The target was a nucleotidyltransferase domain-containing protein from Clostridiaceae.

Target sequence: MFQKPELEQIIRQIIEKYNPQDIYVFGSYAKGVVHRYSDIDLCLIVDVQNKRAFKRRLHLEIDYDVDLDIVVYTPEQWQKYNDDPARFANIIDREGESLIGRFH

Starting nanobody, numbered sequentially along the chain rather than by an antibody scheme: EVQLVESGGGLVQAGGSLGLSCSASGLTFSIYIMGWYRQAPGKQREFVARINSVGSTEYADTVKGRFTISRDNAKNTVYLQMNSLKPEDTAVYYCSSQLTKSLQYWGQGTLVTVSS

Predicted starting complex, target first:
């Protein structure tokens, strides 16, 4: 897959720099519909007080050469929203793949 | 090119033990979910065990307490220690690696035969 090395390096850097509670890969990568111009969509479960500031910091600190979209939830927010069908978190939980979370 | 190569399969007596290993190349091993599946003659491939990037594990009920999955990220290798083997454990065992639901790779398999 053309973007596999980029996805792997982004995920490695995020784990090393931020030690998130979990990472979900979602969007076109999770669905197997990947083409030349596809964004990489990641959802990070990370305990930060200011998600907007964290996202800005991430985009400055992570080396990437692709369109990268980051969604952030705190662990509390994720627990509250991930099984609520009215929330985007539910779509991520159903259609995405958790890389770090505990298996059931 | 991603390659997963299983080894360690063979013939073993019921009650015995056998260790499988799977060497991976062409991927960033440490971030992948690694797993073992098996396919017995006349049956569908079934889940055996998996281990995520931080060492959390999951097992099929039929192997809990007898099988142990582990990984060595420095060697790009995942292991399956199989103890208290039964004839019904006879199958081809496949290594898998997964980063997303659609980005998954498979080895060619290694045969395990458990005789009574």
């Amino acid at each position: 897959m053309f973007q596999k090395p980029e996805l792997e390096q982004i995920i490695r850097q995020i784990i090393e720099k931020y030690n998130p509670q979990d990472i979900y890969v979602f969007g076109s990568y999770a669905k197997g519909v990947v083409h030349r111009y596809s964004d990489i969509d990641l959802c990070l479960i990370v305990d930060v007080q200011n998600k907007r500031a964290f996202k800005r910091r991430l985009h400055l600190e992570i080396d990437y050469d692709v369109d990268l979209d980051i969604v952030v939830y705190t662990p509390e927010q994720w627990q509250k929203y991930n099984d609520d069908p009215a929330r985007f978190a539910n779509i991520i939980d159903r259609e995405g793949e958790s890389l770090i979370g505990r298996f059931h | 090119e991603v390659q997963l190569v299983e080894s360690g399969g063979g013939l073993v007596q019921a009650g015995g033990s056998l260790g499988l290993s799977c060497s991976a190349s062409g991927l960033t091993f440490s971030i992948y979910i690694m797993g073992w599946y098996r396919q017995a003659p006349g049956k569908q491939r079934e889940f055996v065990a998996r281990i995520n990037s931080v060492g959390s594990t999951e097992y099929a009920d039929t192997v809990k307490g007898r099988f142990t999955i582990s990984r060595d990220n420095a060697k790009n290798t995942v292991y399956l220690q199989m103890n208290s083997l039964k004839p019904e454990d006879t199958a081809v065992y496949y290594c898998s690696s997964q980063l997303t639901k659609s980005l998954q790779y498979w080895g060619q398999g290694t045969l395990v035969t458990v005789s009574s």

All structures and outcomes here were computed, so every statement about binding is a prediction and not a measurement.

The first variant was I31V/T100I. In the binder's CDR1, Ile31 lay against the target's Glu8, Ile11 and Arg12, while Thr100 in CDR3 rested on target Val25. The modelled interface improved, and this variant became the parent. Val31 kept the same helical partners, Ile100 now met target Glu97, and binder Thr28 gained a hydrogen bond to target Gln9. A more hydrophobic side chain at 100 may have suited the site, though the two mutations were not tested apart.

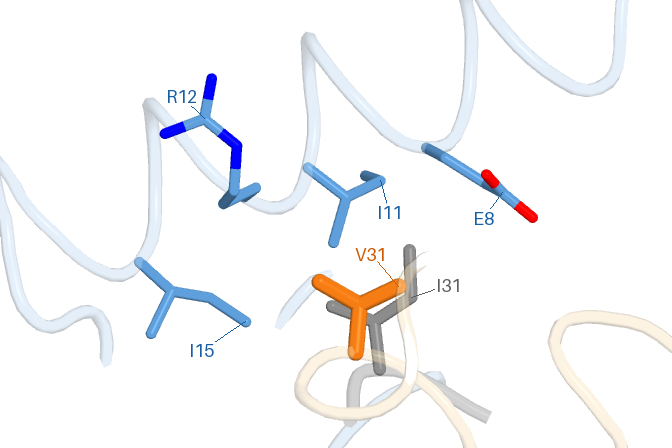
I31V beside target Glu8, Ile11, Arg12 and Ile15, with the old side chain gray, the new one orange and target residues blue. Dashes in these pictures mark polar contacts in a single prediction; the description keeps to bonds found in a majority of the models.

Next came G26W/I100N. The backbone of binder Gly26 hydrogen-bonded to target Lys4, and Ile100 touched target Glu97. The modelled interface deteriorated sharply. The binder could not be placed reliably, so there were no new contacts to read. Tryptophan may have crowded a spot suited to glycine, or asparagine may have been too polar for position 100.

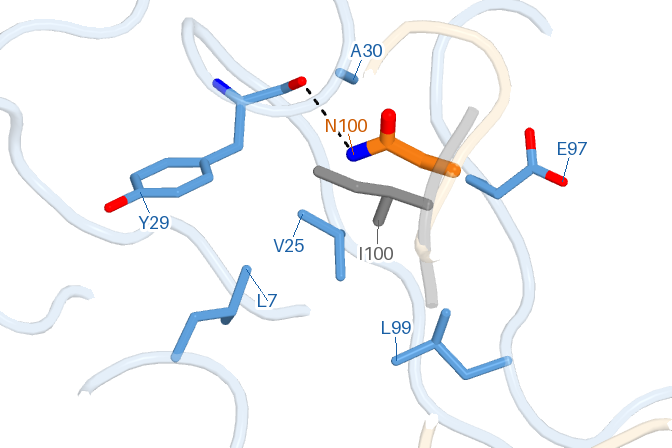
I100N among target Leu7, Val25, Tyr29 and Glu97.

R50Y/N52K/Q98E changed CDR2 and CDR3 together. Binder Arg50 and Asn52 both leaned on target Phe103, Asn52 also touched target Ile100 and hydrogen-bonded to its backbone, and Gln98 had no lasting partner. A large deterioration followed in the model. Tyr50 and Lys52 preserved the packing, but the hydrogen bond disappeared, and Glu98 sat close to target Glu97. The lost bond and the repulsion between two acids were both plausible causes.

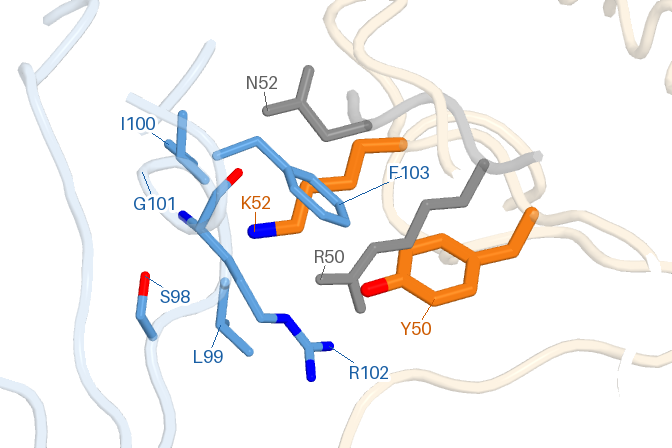
N52K and R50Y along target Ile100, Gly101 and Phe103.

In K101E/L103K, both mutations fell in CDR3. Binder Lys101 lay along target Glu97 and made a backbone hydrogen bond to it, while Leu103 covered target Met1 and Lys4. The modelled interface deteriorated badly. Glu101 kept the backbone bond but put a negative charge beside Glu97, and Lys103 only grazed Met1. Both new charges were probably ill matched, since a lysine at 103 would also be unwelcome near target Lys4.

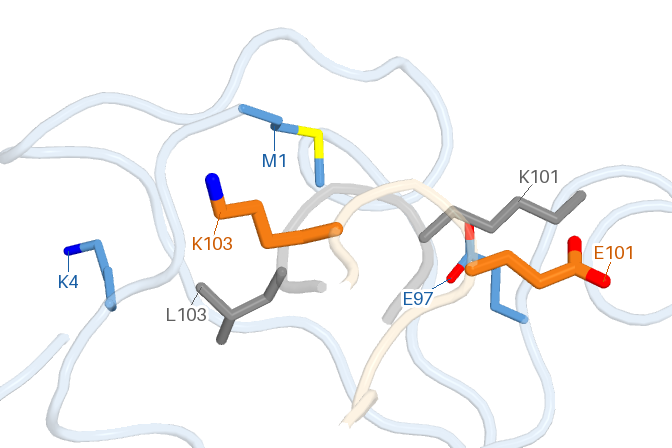
K101E and L103K with target Met1, Lys4 and Glu97.

Y32W/L99W introduced two tryptophans. Binder Tyr32 packed against target Glu8 and hydrogen-bonded to it, and binder Leu99 sat against target Leu7 and Glu8. The result was a much poorer modelled interface. Trp32 still bonded to Glu8, and Trp99 extended to the target's Ile11 and Leu99. However, binder Gly26 and Leu103 both lost target Lys4, suggesting that the bulky rings had displaced neighbouring contacts.

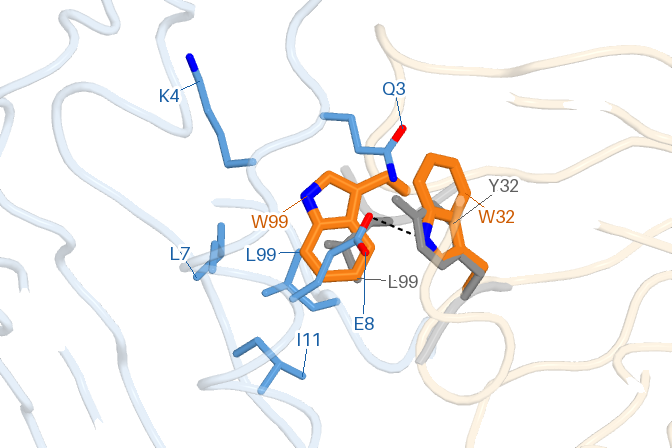
L99W and Y32W near target Leu7, Glu8, Ile11 and Leu99.

N52Y/L103Q replaced binder Asn52, which bonded to the backbone of target Ile100 and touched Phe103, and binder Leu103, which lay on target Met1 and Lys4. The modelled interface deteriorated steeply. Tyr52 met target Ile100 and Gly101 without a hydrogen bond, and Gln103 moved to target Phe2. Binder Arg50 and Glu58 both came away from target Phe103, so the ring at 52 may have been too large to let CDR2 lie close.

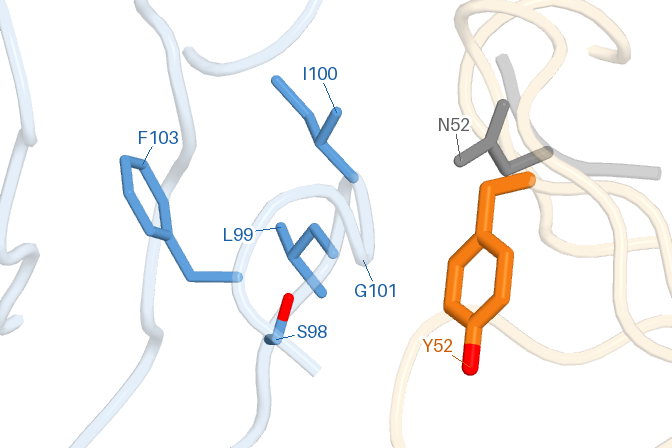
N52Y next to target Ile100, Gly101 and Phe103.

I51V/L99I made two conservative changes. Binder Ile51 only brushed target Phe103, whereas Leu99 pressed against target Leu7 and Glu8. The modelled interface deteriorated. Both new residues kept their predecessors' partners, although binder Asn52 lost its packing with target Ile100 and binder Leu103 left target Met1. Isoleucine branches closer to the backbone than leucine and may have fitted less well, but the contacts gave no clear explanation.

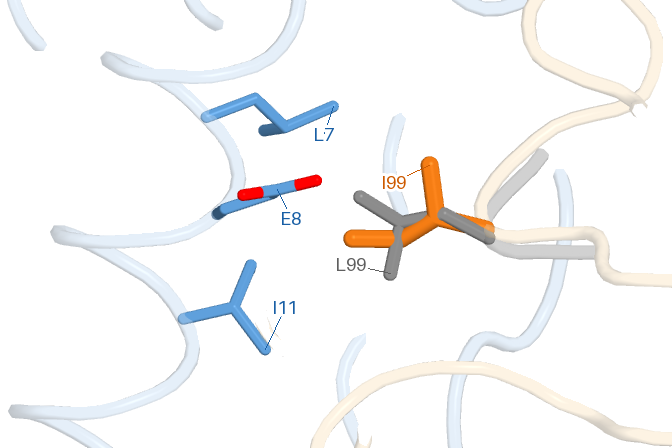
L99I against target Leu7, Glu8 and Ile11.

S56R/S102Y enlarged two binder serines. Ser56 in CDR2 was only just in reach of target Phe103, as Ser102 in CDR3 was of target Met1. An improvement in the modelled interface made this the new parent. Tyr102 settled against target Phe2, Lys31 and Gly32 and hydrogen-bonded to the Lys31 backbone, while Arg56 made only glancing contacts. Binder Ile100 also gained target Phe2. The tyrosine seemed the likelier contributor, with a ring to cover unused surface and a hydroxyl to bond at its edge.

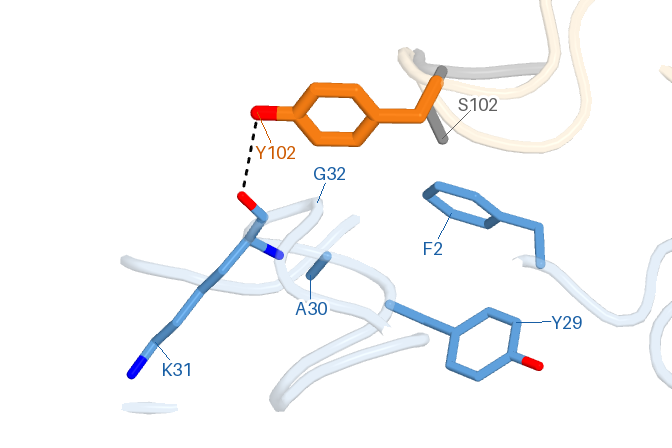
S102Y with target Phe2, Tyr29, Ala30, Lys31 and Gly32.

S53R/K101G was built on that parent. Binder Ser53 skimmed the target's Ile15, Leu99 and Ile100, and Lys101 packed and backbone-bonded with target Glu97. The modelled interface deteriorated considerably. Arg53 touched target Leu99 and bonded to its backbone, while Gly101 retained only the backbone bond. Binder Ile100 lost target Val25, and Tyr102 switched its hydrogen bond from target Lys31 to Tyr29. Glycine may have loosened CDR3, and arginine brought a charge to a hydrophobic patch.

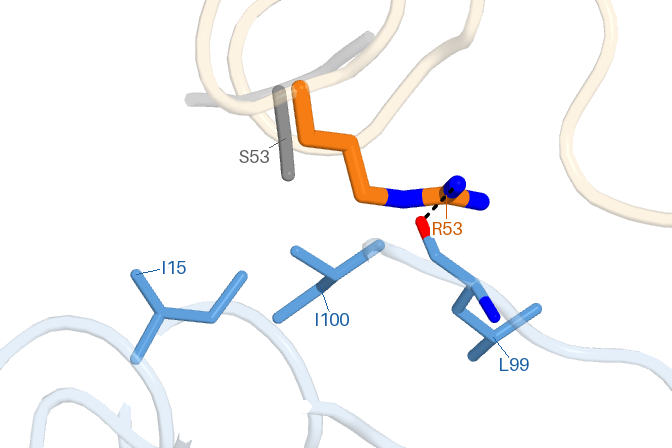
S53R facing target Ile15, Leu99 and Ile100.

The variant S30N/Y102T altered binder Ser30, in faint contact with target Arg12, and Tyr102, which lay on target Phe2, Lys31 and Gly32 and bonded to the Lys31 backbone. In the model, the interface deteriorated greatly. Asn30 remained peripheral, and Thr102 made only slight contacts, with no hydrogen bond. Together with the earlier gain on replacing serine, this suggested that position 102 needed the reach of a large side chain.

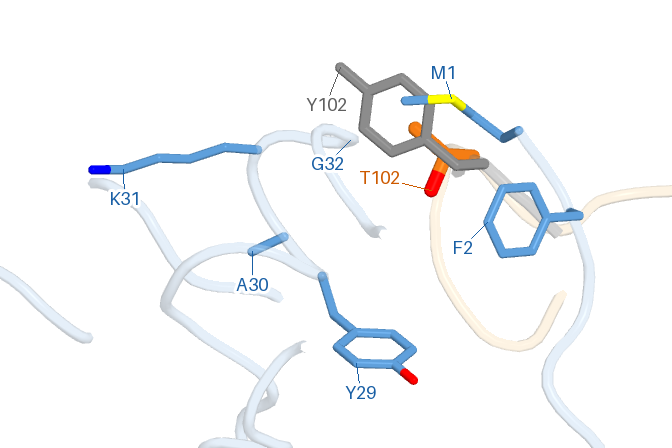
Y102T near target Phe2, Tyr29, Lys31 and Gly32.

T28P/Y32F/R50K came next. Binder Thr28 hydrogen-bonded to target Glu8 and Gln9 and touched Arg12, Tyr32 also bonded to Glu8, and Arg50 rested on target Phe103. The modelled interface deteriorated severely. The binder shifted, with Pro28 against target Glu8, Ile11 and Arg12 and Phe32 left without a stable partner. Lys50 kept Phe103 and bonded to the backbone of target His104. Proline lacks a backbone NH and neither new CDR1 residue has a hydroxyl, so losing the bonds to Glu8 probably released the loop.

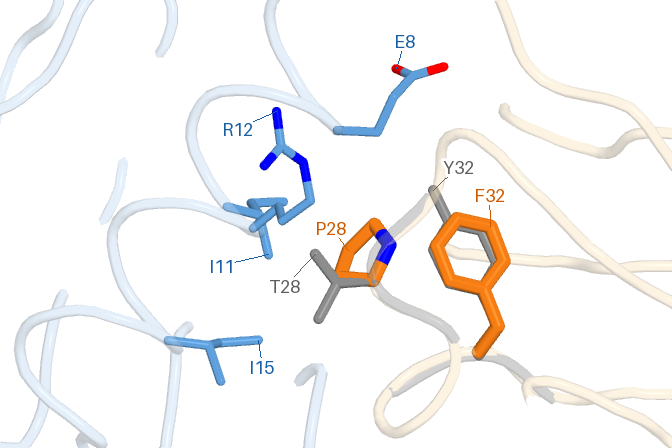
T28P and Y32F with target Glu8, Ile11, Arg12 and Ile15, the old binder laid onto the new pose.

I33T/S53L/Q104E touched all three CDRs. Binder Ile33 lay against target Phe103, Ser53 hardly reached the target's Ile15, Leu99 and Ile100, and Gln104 had no consistent contact. The modelled interface improved, and the mutations were carried forward. Leu53 now nestled into that hydrophobic patch, Thr33 kept Phe103, and Glu104 stayed free. Binder Arg50 and Arg56 gained hydrogen bonds to the backbones of target His104 and Gly101, respectively. Closer seating of CDR2 was a plausible reason, though no single mutation could be credited.

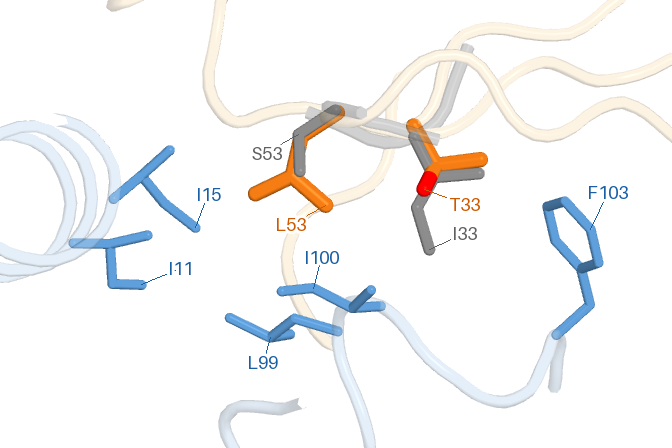
S53L and I33T with target Ile15, Leu99, Ile100 and Phe103.

In I100Q/L103K, two aliphatic CDR3 residues became polar. Binder Ile100 was surrounded by target Phe2, Val25, Tyr29 and Glu97, and Leu103 lay against target Phe2 and Lys4. The modelled interface deteriorated heavily. Gln100 met only Leu7 and Val25 on the target, Lys103 scarcely reached Phe2, and binder Lys101 lost its backbone bond to target Glu97. As in earlier variants, both positions appeared to prefer hydrophobic side chains.

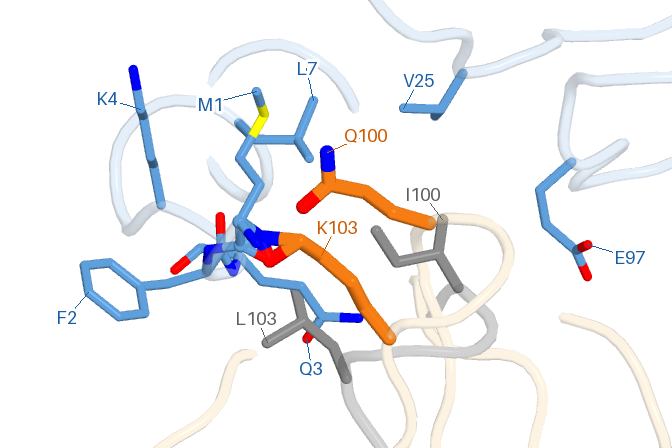
I100Q and L103K among target Phe2, Lys4, Leu7, Val25 and Glu97.

L27M/L99Y changed binder Leu27, on the fringe of target Lys4 and Glu8, and binder Leu99, which fitted against the target's Leu7, Ile11 and Leu99. The model showed another large deterioration. Met27 stayed marginal, while Tyr99 bonded to the backbone of target Leu7 and traded target Leu99 for Glu8. Hydrogen bonds from binder Gly26 and Arg50 were lost. Like tryptophan, tyrosine may have been too bulky here.

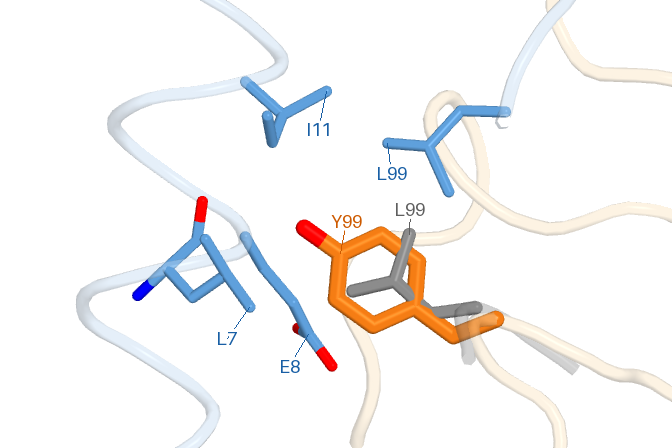
L99Y beside target Leu7, Glu8, Ile11 and Leu99.

L53P/I100T replaced binder Leu53, seated on the target's Ile15, Leu99 and Ile100, and restored the original threonine in place of binder Ile100, which touched target Phe2, Val25, Tyr29 and Glu97. The modelled interface deteriorated. Pro53 held only target Ile100, and Thr100 was left with weak contacts to target Leu7 and Glu97. Reduced hydrophobic burial was the likely cost, in keeping with the earlier gain when isoleucine came in at 100.

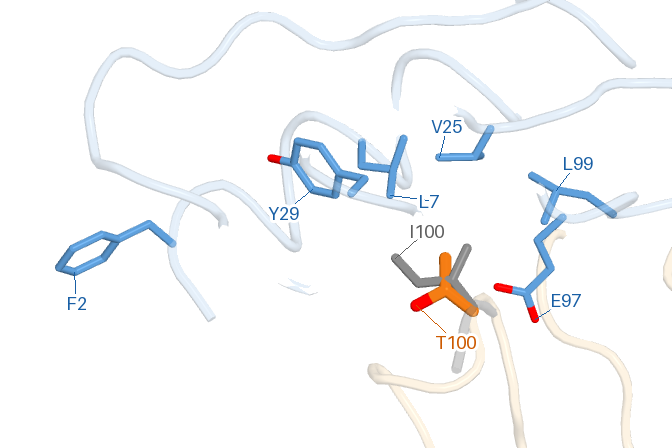
I100T with target Phe2, Leu7, Val25, Tyr29 and Glu97.

L53F/E58P/L99E altered three packing residues of the binder. Leu53 covered the patch around target Ile15, Glu58 touched target Phe103, and Leu99 met the target's Leu7, Ile11 and Leu99. The modelled interface deteriorated drastically. No dependable pose emerged, leaving the cause open. An acid at 99 would face hydrophobic residues near target Glu8, proline could disturb the strand at 58, and phenylalanine might overfill 53.

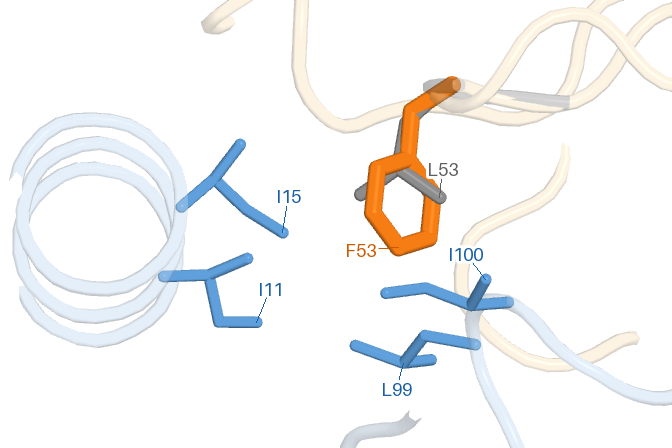
L53F near target Ile11, Ile15, Leu99 and Ile100, the variant laid onto the parent's pose.

In L27N/E58M, binder Leu27 had been in slight contact with target Lys4 and Glu8, and Glu58 had flanked target Phe103. A marked deterioration appeared in the modelled interface. Met58 kept Phe103 and Asn27 still grazed Glu8, but binder Gly26 lost its bond to target Lys4, and Thr28 lost its backbone bond to Glu8 and its bond to Gln9. Leu27 may therefore have been holding CDR1 in shape for its neighbours.

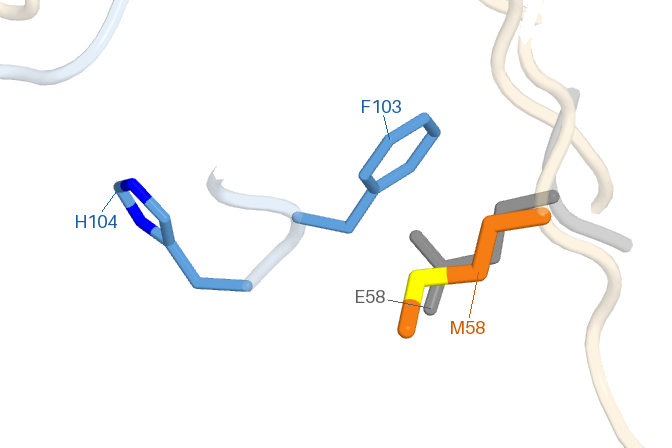
E58M next to target Phe103 and His104.

E58Y/L99F/I100V exchanged binder Glu58 at target Phe103, binder Leu99 at the target's Leu7, Ile11 and Leu99, and binder Ile100 at target Phe2, Val25, Tyr29 and Glu97. The modelled interface deteriorated substantially. Tyr58 kept its partner, Phe99 swapped target Leu99 for Glu8, and Val100 retained only Val25. Binder Lys101 formed a salt bridge with target Glu97 but lost its backbone bond. Too much bulk at 99 and too little at 100 may have unseated CDR3.

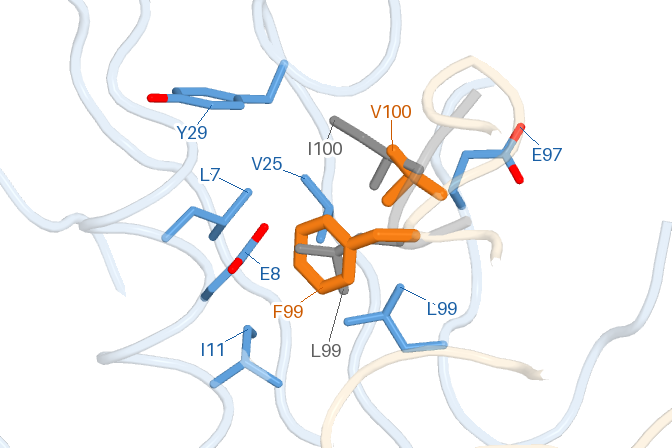
I100V and L99F among target Leu7, Glu8, Ile11, Val25 and Tyr29.

L53A/R56Y/Y105K replaced binder Leu53 on the target Ile15 patch, Arg56, which bonded to the backbones of target Ile100 and Gly101 and lay along Gly101 and Phe103, and Tyr105, which touched target Lys4. The modelled interface was essentially unchanged, and the parent was kept. Ala53 made little contact and Lys105 none that lasted, but Tyr56 spread across target Gly101, Arg102 and Phe103, and binder Asn52 gained a bond to the Gly101 backbone. These gains may have offset the losses, or the replaced residues may have mattered less than their contacts implied.

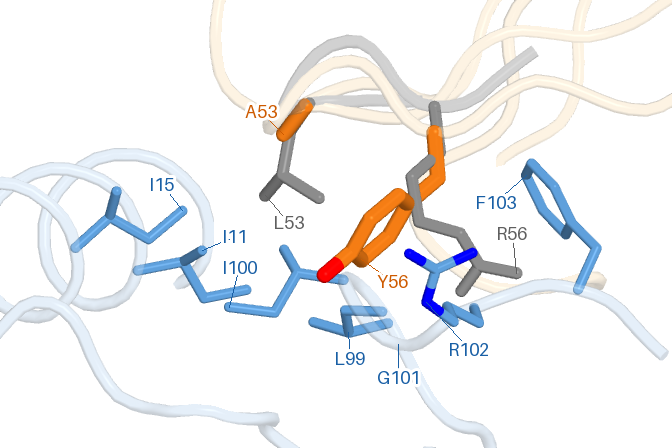
R56Y and L53A with target Ile15, Ile100, Gly101, Arg102 and Phe103.

The best design overall carried I31V/I33T/S53L/S56R/T100I/S102Y/Q104E. Its modelled interface was confidently predicted and greatly improved over the start.

Final sequence: EVQLVESGGGLVQAGGSLGLSCSASGLTFSVYTMGWYRQAPGKQREFVARINLVGRTEYADTVKGRFTISRDNAKNTVYLQMNSLKPEDTAVYYCSSQLIKYLEYWGQGTLVTVSS

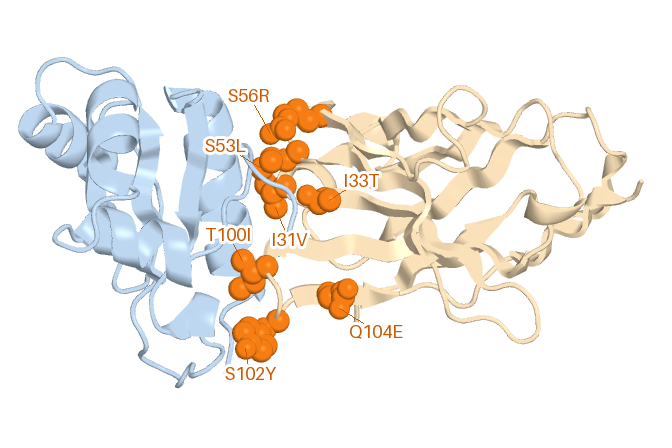
The whole final complex, with the target pale blue, the binder pale orange and side chains differing from the start as orange spheres.

The predictions favored a binder that held the target with all three loops, although mutations always came in groups and preferences at single positions remained inferences. In CDR1, they favored Gly26 bonding to target Lys4, and hydroxyl-bearing Thr28 and Tyr32 bonding to target Glu8, with Val31 against the same helix and Leu27 probably supporting the loop. In CDR2, they favored a compact hydrogen-bonding Asn52 at the backbone of target Ile100, with Arg50, Glu58 and CDR1's Thr33 around target Phe103. Leucine at 53 and arginine at 56 suited this region, though alanine and tyrosine were tolerated together.

CDR3 called for closely fitting hydrophobic side chains: leucine at 99 against target Leu7 and Ile11, isoleucine at 100 among target Phe2, Val25 and Tyr29, and leucine at 103 beside target Phe2 and Lys4. The models also favored lysine at 101 next to target Glu97, and tyrosine at 102 reaching the backbone of target Lys31. They disfavored acids at binder 98 or 101, aromatic rings at 52 or 99, polar or smaller residues at 100, polar residues at 103, a small side chain at 102, and removal of the groups that bonded CDR1 to target Glu8.